Antibody design against human PPT2

The target is human lysosomal thioesterase PPT2: SYKPVIVVHGLFDSSYSFRHLLEYINETHPGTVVTVLDLFDGRESLRPLWEQVQGFREAVVPIMAKAPQGVHLICYSQGGLVCRALLSVMDDHNVDSFISLSSPQMGQYGDTDYLKWLFPTSMRSNLYRICYSPWGQEFSICNYWHDPHHDDLYLNASSFLALINGERDHPNATVWRKNFLRVGHLVLIGGPDDGVITPWQSSFFGFYDANETVLEMEEQLVYLRDSFGLKTLLARGAIVRCPMAGISHTAWHSNRTLYETCIEPWLS

The starting antibody Fv, with every chain numbered sequentially: VH: QVQLVQSGAEVKKPGSSVKVSCKASGGTFSNYAISWVRQAPGQGLEYLGYIIPEYGTANYNEKFKGRVTITADKSTSTAYMELSSLRSEDTAVYYCARLSQWFEGRPYSFDYWGQGTMVTVSS VL: DVVMTQSPLSLPVTLGQPASISCRSSQSLVHSDGNTYLYWFQQRPGQSPRRLIYKVSNRDSGVPDRFSGSGSGTDFTLKISRVEAEDVGVYYCMQGTYWPPTFGQGTKLEIK

The predicted pose of the binder on its target:
């Protein structure tokens, strides 16, 4: 039998968005128990990411307890950050495949419709004034805002991303790294035509330097210092990179070719 | 300094295929998108698609889907564009193009162009 | 596909006089990242195209300062403050905000 699959949705999203993904899993892995977590839906997805992590943790514990052989995570967009934090804070997780579906793993530096809705007069060049304030950090979008031109503010103000990346000292950093390293495989999915994740290479732990040149995962300080285990995972052969062109941000969970190429092989 | 050198002119019959090469030198090959653009005689420019060699991923203009294949060989720093089921209206100069040293994160931002390859399709 | 419309298609100009080329898109070119991916290319007779302007108004290295780009949203302009003999050729605008990238029809600049 196949390991259970847990699905974590993204910003302004709900379980219905994954109906096609569920169909694909049922076709290729019949009998697989798939749970799409129905928490922090819609507007509630704007709540601080640490609150979301706590709620999702409470939901996954009983599922993992019923599956001693392990589970898989499929985590979409903002949900991929929730899942990465889960893997760090849970010393008892049994996740085999962590599948990150077009998630802003190294942060976001691009305007979105939701940022424009929240802060209609702001542009990406000045959102740091809002996001790197205590008030701004109460919004999930700002928890992973990463302005490459104000790195000092990011490092001091980020209440989520700088911590889970090990970019700011934290007493639990060693334990979080140990927990994250218990994952069997890290499957990174994304592509250049996403249109929302900026830079799109954030889904592969790449990000801008101060000149907005994209540095790949292996060039990032967090990789080089092995702050949360990326270098160790790569050395083990546990990181799978699965880029695919031609897929827009909302289509990752409804594209059959993407599923067959990048997801299906890891749902043992 | 990036240089893009393309293969020579080709004359093809309708229904056949053509594969044009584009060899890059003078810079990093793998991380930059290589785009393909064509220009029919006396006409404007038309975008075909791109590949990012490091990721091995390519995207194609829907107008040419099923007929165009773009590939890359990292060991030789060479990109290829193959167009099949050729028609007389495919007669054009085919260019490869890529971004120079500055990278803005989008594959469609290119400033260096190859010299062009004339492909003539005639019966 | 985003339609890019240039005007005029033919532009005869007296040496030393200004020239202006208009480019209009069928929809806004403002990307979700806040950038506007509008480019201008020059193709001299018998040569490959050369990029002049990227992201509306930024001149590439080596492009003379008599070339300037402006505009926003759907309306864009390339200006040459004083046309020189070497400026003869065809000028294309291109949008890179939406897949696939699309070009205007071209504007042929000639010395009269």
């Amino acid at each position: 039998s196949y390991k259970p699959v847990i699905v974590v949705h993204g910003l302004f999203d709900s379980s219905y968005s994954f109906r096609h993904l569920l169909e694909y899993i049922n076709e290729t892995h019949p009998g697989t128990v798939v749970t799409v977590l129905d928490l922090f839906d819609g507007r509630e997805s704007l709540r601080p990411l640490w609150e979301q992590v706590q709620g999702f943790r409470e939901a996954v514990v009983p599922i993992m307890a019923k599956a001693p052989q392990g589970v898989h995570l499929i985590c979409y967009s903002q949900g991929g950050l929730v899942c990465r934090a889960l893997l760090s804070v849970m010393d008892d997780h049994n996740v085999d495949s962590f599948i990150s579906l077009s998630s802003p793993q190294m942060g976001q530096y691009g305007d979105t419709d939701y940022l424009k809705w929240l802060f209609p007069t702001s542009m990406r060049s000045n959102l740091y004034r809002i996001c790197y304030s205590p008030w701004g950090q109460e919004f999930s979008i700002c928890n992973y805002w990463h302005d490459p031109h104000h790195d000092d503010l990011y490092l001091n103000a980020s209440s989520f991303l700088a911590l889970i990346n090990g970019e700011r000292d934290h007493p639990n950093a060693t334990v979080w790294r140990k927990n994250f390293l218990r994952v069997g495989h890290l499957v990174l999915i994304g592509g250049p035509d996403d249109g929302v994740i900026t830079p799109w290479q954030s889904s592969f732990f790449g990000f801008y330097d101060a000149n907005e040149t994209v540095l790949e995962m292996e060039e990032q300080l967090v990789y080089l210092r092995d702050s949360f285990g990326l270098k160790t995972l790569l050395a083990r052969g546990a990181i799978v990179r699965c880029p695919m062109a031609g897929i827009s941000h909302t289509a990752w969970h409804s594209n059959r070719t993407l599923y067959e190429t990048c997801i299906e092989p890891w749902l043992s | 300094q990036v240089q893009l050198v393309q293969s020579g002119a080709e004359v093809k019959k309708p229904g056949s295929s053509v594969k044009v090469s584009c060899k890059a030198s003078g810079g990093t090959f793998s991380n930059y998108a290589i785009s393909w653009v064509r220009q029919a005689p006396g006409q404007g420019l038309e975008y075909l698609g791109y590949i990012i060699p490091e990721y091995g991923t390519a995207n194609y203009n829907e107008k040419f889907k099923g007929r165009v294949t773009i590939t890359a060989d990292k060991s030789t720093s060479t990109a290829y564009m193959e167009l099949s089921s050729l028609r007389s209206e495919d007669t054009a100069v085919y260019y490869c193009a890529r971004l120079s040293q500055w990278f803005e994160g989008r594959p469609y931002s290119f400033d260096y162009w190859g010299q062009g390859t004339m492909v003539t399709v005639s019966s | 596909d985003v339609v890019m419309t240039q005007s005029p298609l033919s532009l005869p100009v007296t040496l030393g006089q200004p020239a202006s080329i208009s480019c209009r898109s069928s929809q806004s070119l403002v990307h979700s990242d806040g950038n506007t991916y509008l480019y201008w290319f020059q193709q001299r007779p018998g040569q490959s195209p050369r990029r002049l302007i990227y992201k509306v108004s930024n001149r590439d290295s080596g492009v003379p300062d008599r070339f300037s780009g402006s505009g926003s949203g759907t309306d864009f302009t390339l200006k040459i403050s004083r046309v020189e003999a070497e400026d003869v050729g065809v000028y294309y605008c291109m949008q890179g905000t939406y897949w696939p990238p699309t070009f205007g029809q071209g504007t042929k600049l000639e010395i009269k």

All structures and binding effects described here are predicted by computation, and none has been measured.

1. The starting design, our first parent, has no reliable pose, so its contacts are unknown. What does heavy-chain Ala33→Tyr + Tyr50→Arg, in CDR-H1 and CDR-H2, do? Result: Computed binding stays just as poor. The antibody still has no convincing placement, and the parent is kept.

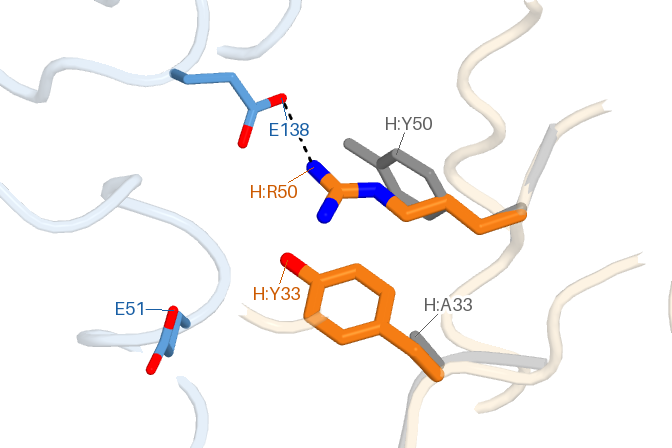
Heavy-chain Ala33→Tyr + Tyr50→Arg with target Glu51 and Glu138, the parent overlaid on the new pose; old side chains are gray, new ones orange and target residues blue. Dashes in these pictures mark polar contacts in a single prediction; some don't hold up in repeat predictions, and the text doesn't count them.

2. What if the pair is heavy-chain Tyr50→Arg + Glu104→Asp, the latter shortening an acid in CDR-H3? Result: This is expected to be an equally poor binder. Its pose remains uncertain, and neither replacement is retained.

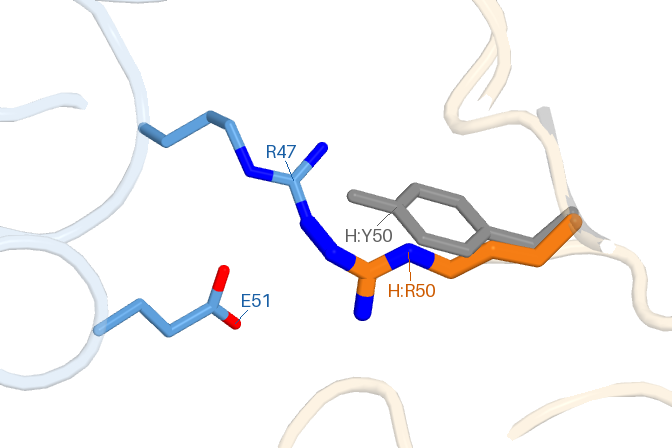
Heavy-chain Tyr50→Arg with target Arg47 and Glu51, the parent overlaid on the new pose.

3. How about heavy-chain Phe103→Arg + light-chain Ser32→Tyr, removing a ring from CDR-H3 and adding one to CDR-L1? Result: Computed binding is no better. No contacts can be trusted, and the parent stays.

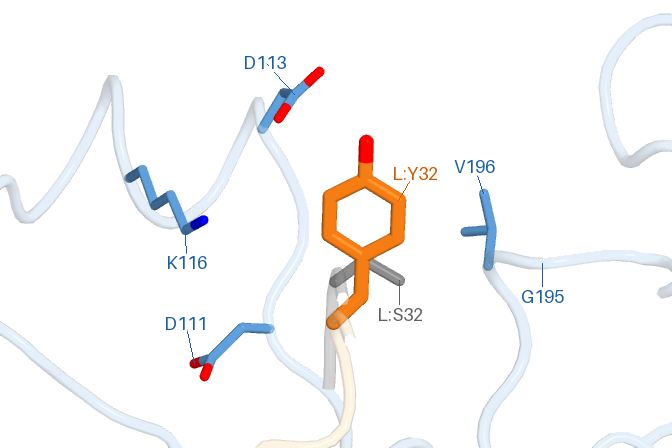
Light-chain Ser32→Tyr with target Asp111, Asp113, Lys116, Gly195 and Val196.

4. Does heavy-chain Ser109→Tyr, enlarging a small CDR-H3 side chain, make a difference? Result: Predicted binding is as poor as before, again without a settled pose. The replacement is dropped.

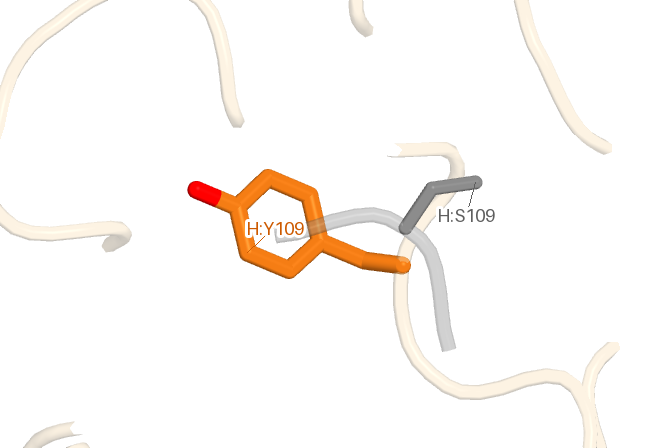
Heavy-chain Ser109→Tyr, with no target residue near enough to draw.

5. What follows from heavy-chain Leu99→Gly + Gln101→Arg + Glu104→Asp in CDR-H3, together with light-chain Tyr98→Arg in CDR-L3? Result: Computed binding goes up sharply, and this becomes the parent. A defined pose appears, with heavy-chain Arg101 forming a salt bridge to target Glu216. Heavy-chain Asp104 lies near that same acid, a possible repulsion, while heavy-chain Gly99 has no consistent contact and light-chain Arg98 only grazes target Asp193. The salt bridge is a plausible anchor, but no single replacement can be credited.

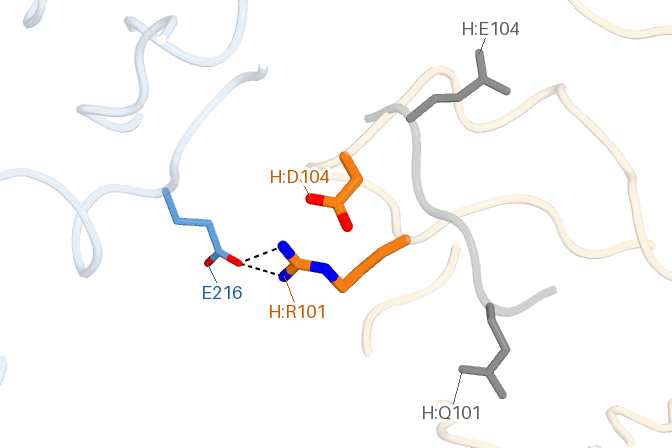
Heavy-chain Gln101→Arg + Glu104→Asp with target Glu216, the earlier design overlaid on the new pose.

6. Heavy-chain Tyr55, in CDR-H2, rests against target Arg241 and Pro243. What happens with Tyr55→Asp, which puts an acid near that arginine? Result: The variant is expected to be a much weaker binder and is discarded. Asp55 still touches target Pro243 but forms no salt bridge with Arg241. Heavy-chain Ile52 and Thr57 leave that proline, and the bridge to target Glu216 breaks, although heavy-chain Thr57 and Asn59 gain target Met244. This patch probably needs a ring's broad surface more than an opposite charge.

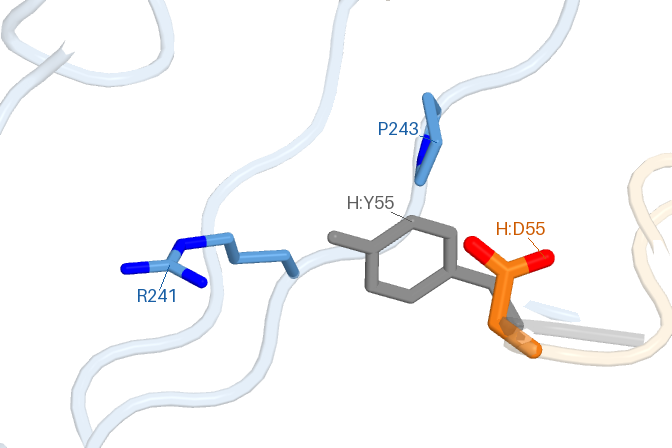
Heavy-chain Tyr55→Asp with target Arg241 and Pro243.

7. In heavy-chain CDR-H3, Asp104 sits near target Glu216, Gly105 brushes target Trp200, and Tyr112 has no lasting contact. How does Asp104→Glu + Gly105→Ser + Tyr112→Val fare? Result: Computed binding goes down, so the parent stands. Glu104 grazes target Gln201, and the other two hold no contact. Hydrogen bonds appear elsewhere, but heavy-chain Arg101 loses its salt bridge and heavy-chain Phe103 lifts off target Gln201 and Val214. Those losses may explain the decline, though the responsible replacement is not isolated.

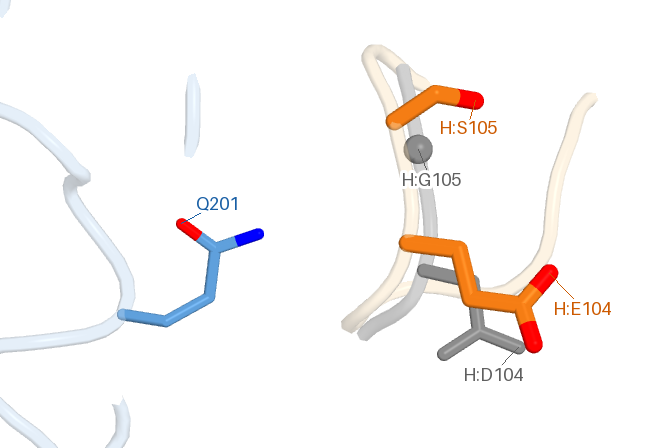
Heavy-chain Asp104→Glu + Gly105→Ser with target Gln201.

8. Light-chain Ser32 hydrogen-bonds to target Thr198 and, backbone to backbone, to target Asp111. What of light-chain Ser32→Tyr + heavy-chain Gly105→Ser, at the glycine beside target Trp200? Result: Computed binding hardly moves, and the parent is kept. The tyrosine lies against target Gly195 and Val196 and hydrogen-bonds to the backbone of Gly195 and Ile197, while the new serine finds no stable partner. CDR-H3 gives up packing on target Pro192 and Asp193, so gains and losses may cancel.

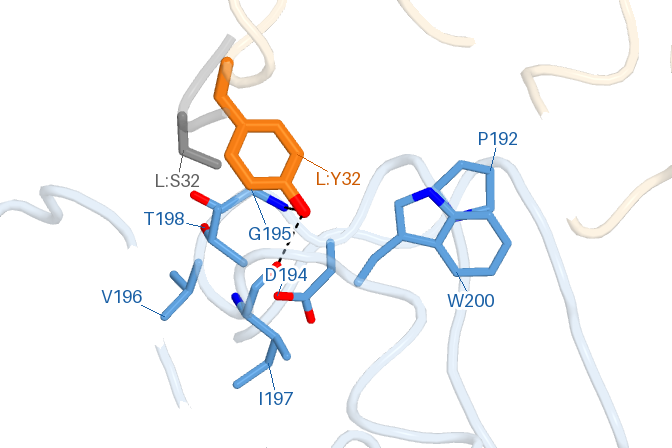
Light-chain Ser32→Tyr with target Pro192, Asp194 through Thr198, and Trp200.

9. Heavy-chain Ala33 in CDR-H1 and Phe110 in CDR-H3 have no regular target partner, and heavy-chain Gly105 skims target Trp200. What does Ala33→Tyr + Gly105→Ser + Phe110→Met bring? Result: A stronger binder is expected, and all three pass into the new parent. Tyr33 packs against target Ala245, Ser105 just reaches target Gln201, and Met110 makes no persistent contact. Heavy-chain Thr57 gains target Met244 and Thr261, and heavy-chain Trp102 gains target Arg241. The ring plausibly fills space that alanine leaves empty, but this trial cannot separate the three.

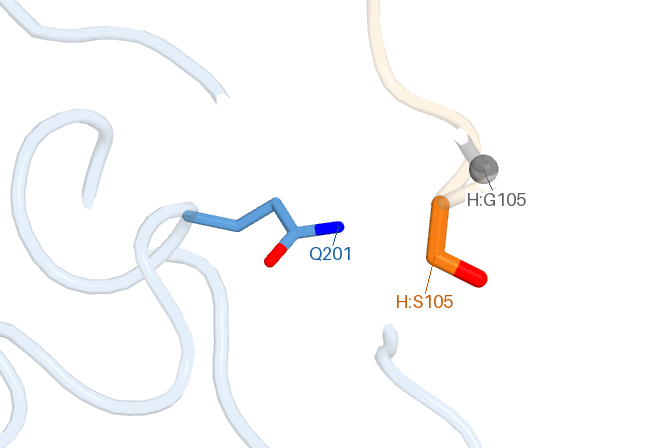
Heavy-chain Gly105→Ser with target Gln201.

10. Heavy-chain Ser109 has no consistent contact in this parent. Does Ser109→Tyr matter now that there is a pose? Result: Computed binding is essentially unchanged, and the replacement is left behind. The tyrosine does not engage the target either, which probably explains the indifference.

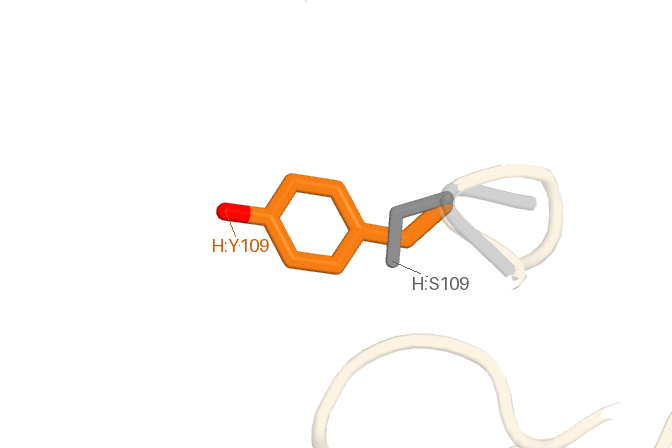
Heavy-chain Ser109→Tyr, with no target residue within drawing range.

11. Heavy-chain Phe103 packs against target Gln201, Val214, Leu215 and Glu216, with a backbone hydrogen bond to Gln201. Light-chain His31, in CDR-L1, hydrogen-bonds to the backbone of target Pro192, and light-chain Trp99, in CDR-L3, covers target Gly246. What comes of heavy-chain Phe103→Tyr + light-chain His31→Leu + light-chain Trp99→Asn? Result: Computed binding goes down steeply, and the parent remains. The pose is no longer reliable. The added hydroxyl may crowd its site, leucine's side chain cannot hydrogen-bond, and asparagine offers less surface than tryptophan. Any of these could be responsible.

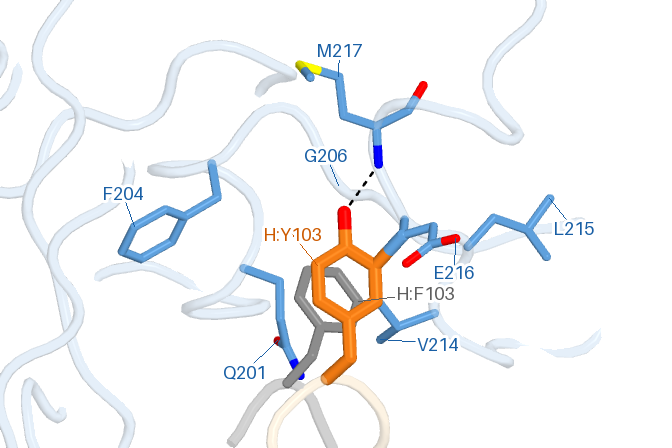
Heavy-chain Phe103→Tyr with target residues including Gln201, Phe204, Val214, Leu215 and Glu216.

12. Heavy-chain Tyr112 has no sustained contact with the target. What does Tyr112→Val do alone? Result: The variant is expected to bind about as well as the parent and is not adopted. Valine also stays out of contact. Heavy-chain Tyr108 picks up target Asp193 and Gly246, and heavy-chain Lys65 hydrogen-bonds to target Thr257, without evident benefit.

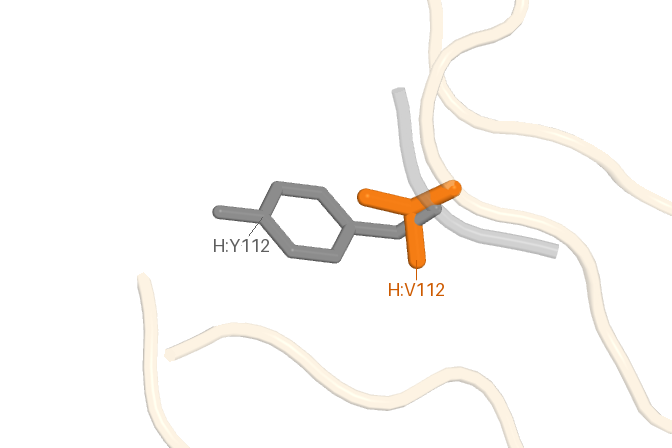
Heavy-chain Tyr112→Val, with no target residue close enough to show.

13. Heavy-chain Arg106, in CDR-H3, likewise lacks a steady partner. How does heavy-chain Arg106→Thr + Tyr112→Val compare with the parent? Result: Computed binding goes up, and both are carried forward. Neither new residue engages the target, but heavy-chain Ser105 now hydrogen-bonds to target Gln201, and heavy-chain Tyr108 packs against target Asp193. Since valine alone changes little, the threonine seems to matter, by itself or in combination, perhaps by letting the loop settle.

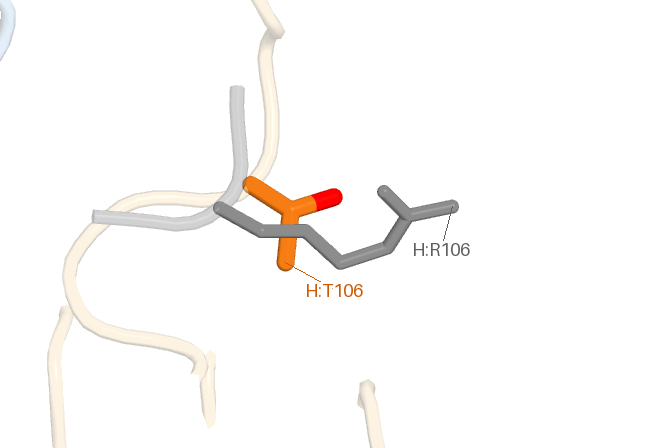
Heavy-chain Arg106→Thr, with no target residue near enough to draw.

14. Light-chain Ser32 now rests on target Gly195. What is the effect of Ser32→Lys, a long, positively charged replacement? Result: A weaker binder is expected, so serine stays. Lysine keeps that contact, but heavy-chain Tyr33 loses target Ala245, and heavy-chain Thr57 shifts from target Pro243 and Met244 to Cys242. Despite other new CDR-H2 contacts, the antibody may sit less snugly. The lysine's own contacts do not explain the drop.

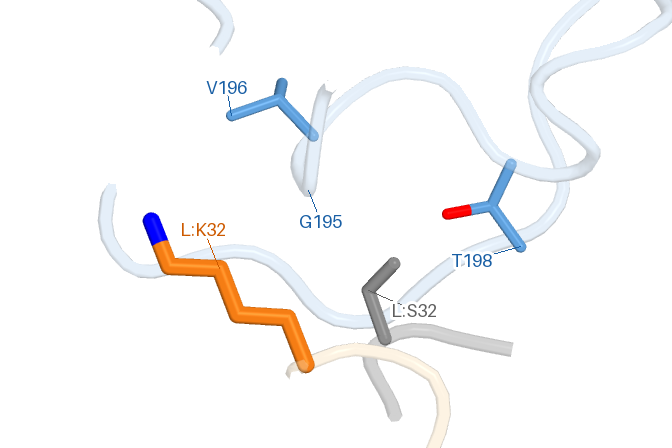
Light-chain Ser32→Lys with target Gly195, Val196 and Thr198.

15. Heavy-chain Tyr33 lies against target Ala245, while heavy-chain Ser109 remains unengaged. Where does Tyr33→Ala + Ser109→Tyr lead? Result: Computed binding goes down a long way, and the parent is retained. Neither new residue holds a contact, heavy-chain Thr57 leaves target Met244, and heavy-chain Ser105 loses its hydrogen bond. Because Ser109→Tyr is neutral in earlier parents, removing the ring at position 33 is the likelier cause.

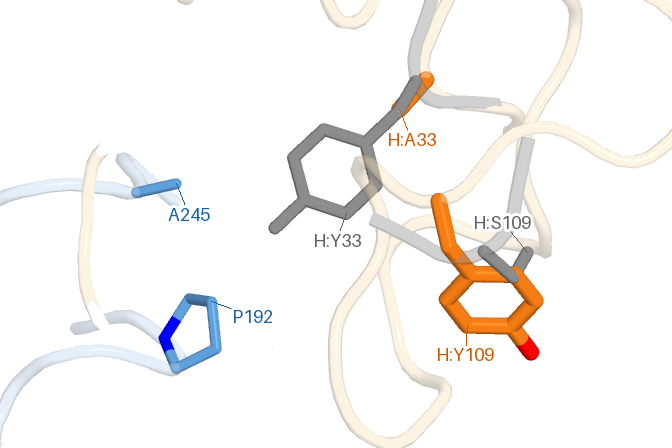
Heavy-chain Tyr33→Ala + Ser109→Tyr with target Pro192 and Ala245.

The best design comes from trial 13 and is expected to be a far stronger binder than the start. It carries heavy-chain Ala33→Tyr + Leu99→Gly + Gln101→Arg + Glu104→Asp + Gly105→Ser + Arg106→Thr + Phe110→Met + Tyr112→Val and light-chain Tyr98→Arg.

Its sequence: VH: QVQLVQSGAEVKKPGSSVKVSCKASGGTFSNYYISWVRQAPGQGLEYLGYIIPEYGTANYNEKFKGRVTITADKSTSTAYMELSSLRSEDTAVYYCARGSRWFDSTPYSMDVWGQGTMVTVSS VL: DVVMTQSPLSLPVTLGQPASISCRSSQSLVHSDGNTYLYWFQQRPGQSPRRLIYKVSNRDSGVPDRFSGSGSGTDFTLKISRVEAEDVGVYYCMQGTRWPPTFGQGTKLEIK

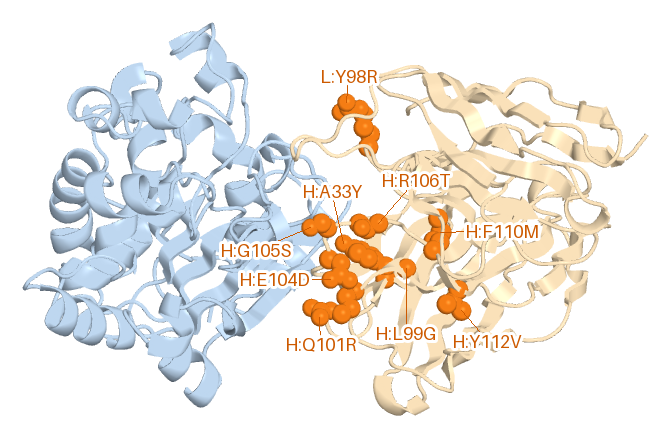
The final complex, with the target pale blue, the antibody pale orange and side chains that differ from the start as orange spheres.

What does PPT2 want from a binder? The predictions favor aromatic packing along target Arg241 to Gly246, supplied by heavy-chain Tyr33, Tyr50, Tyr55 and Trp102 and light-chain Trp99. The evidence is clearest for Tyr55, followed by Tyr33. Polar groups on heavy-chain Tyr50, Thr57 and Asn59 hydrogen-bond to the backbone of that stretch.

In heavy-chain CDR-H3, the favored model has a positive Arg101 facing target Glu216, a hydrophobic Phe103 against target Val214 and Leu215, a small polar Ser105 bonding to target Gln201, and Tyr108 bonding to target Asp193. Light-chain His31 and Ser32 meet the target loop at Pro192 and Gly195. Most of these roles are not tested singly.

The predictions argue against aspartate at heavy-chain 55, alanine at heavy-chain 33, lysine at light-chain 32, and the combined replacement of heavy-chain Phe103 and light-chain His31 and Trp99 in trial 11. They also favor threonine over arginine at heavy-chain 106, at least alongside Val112, which suggests that loop residues can matter without touching the target.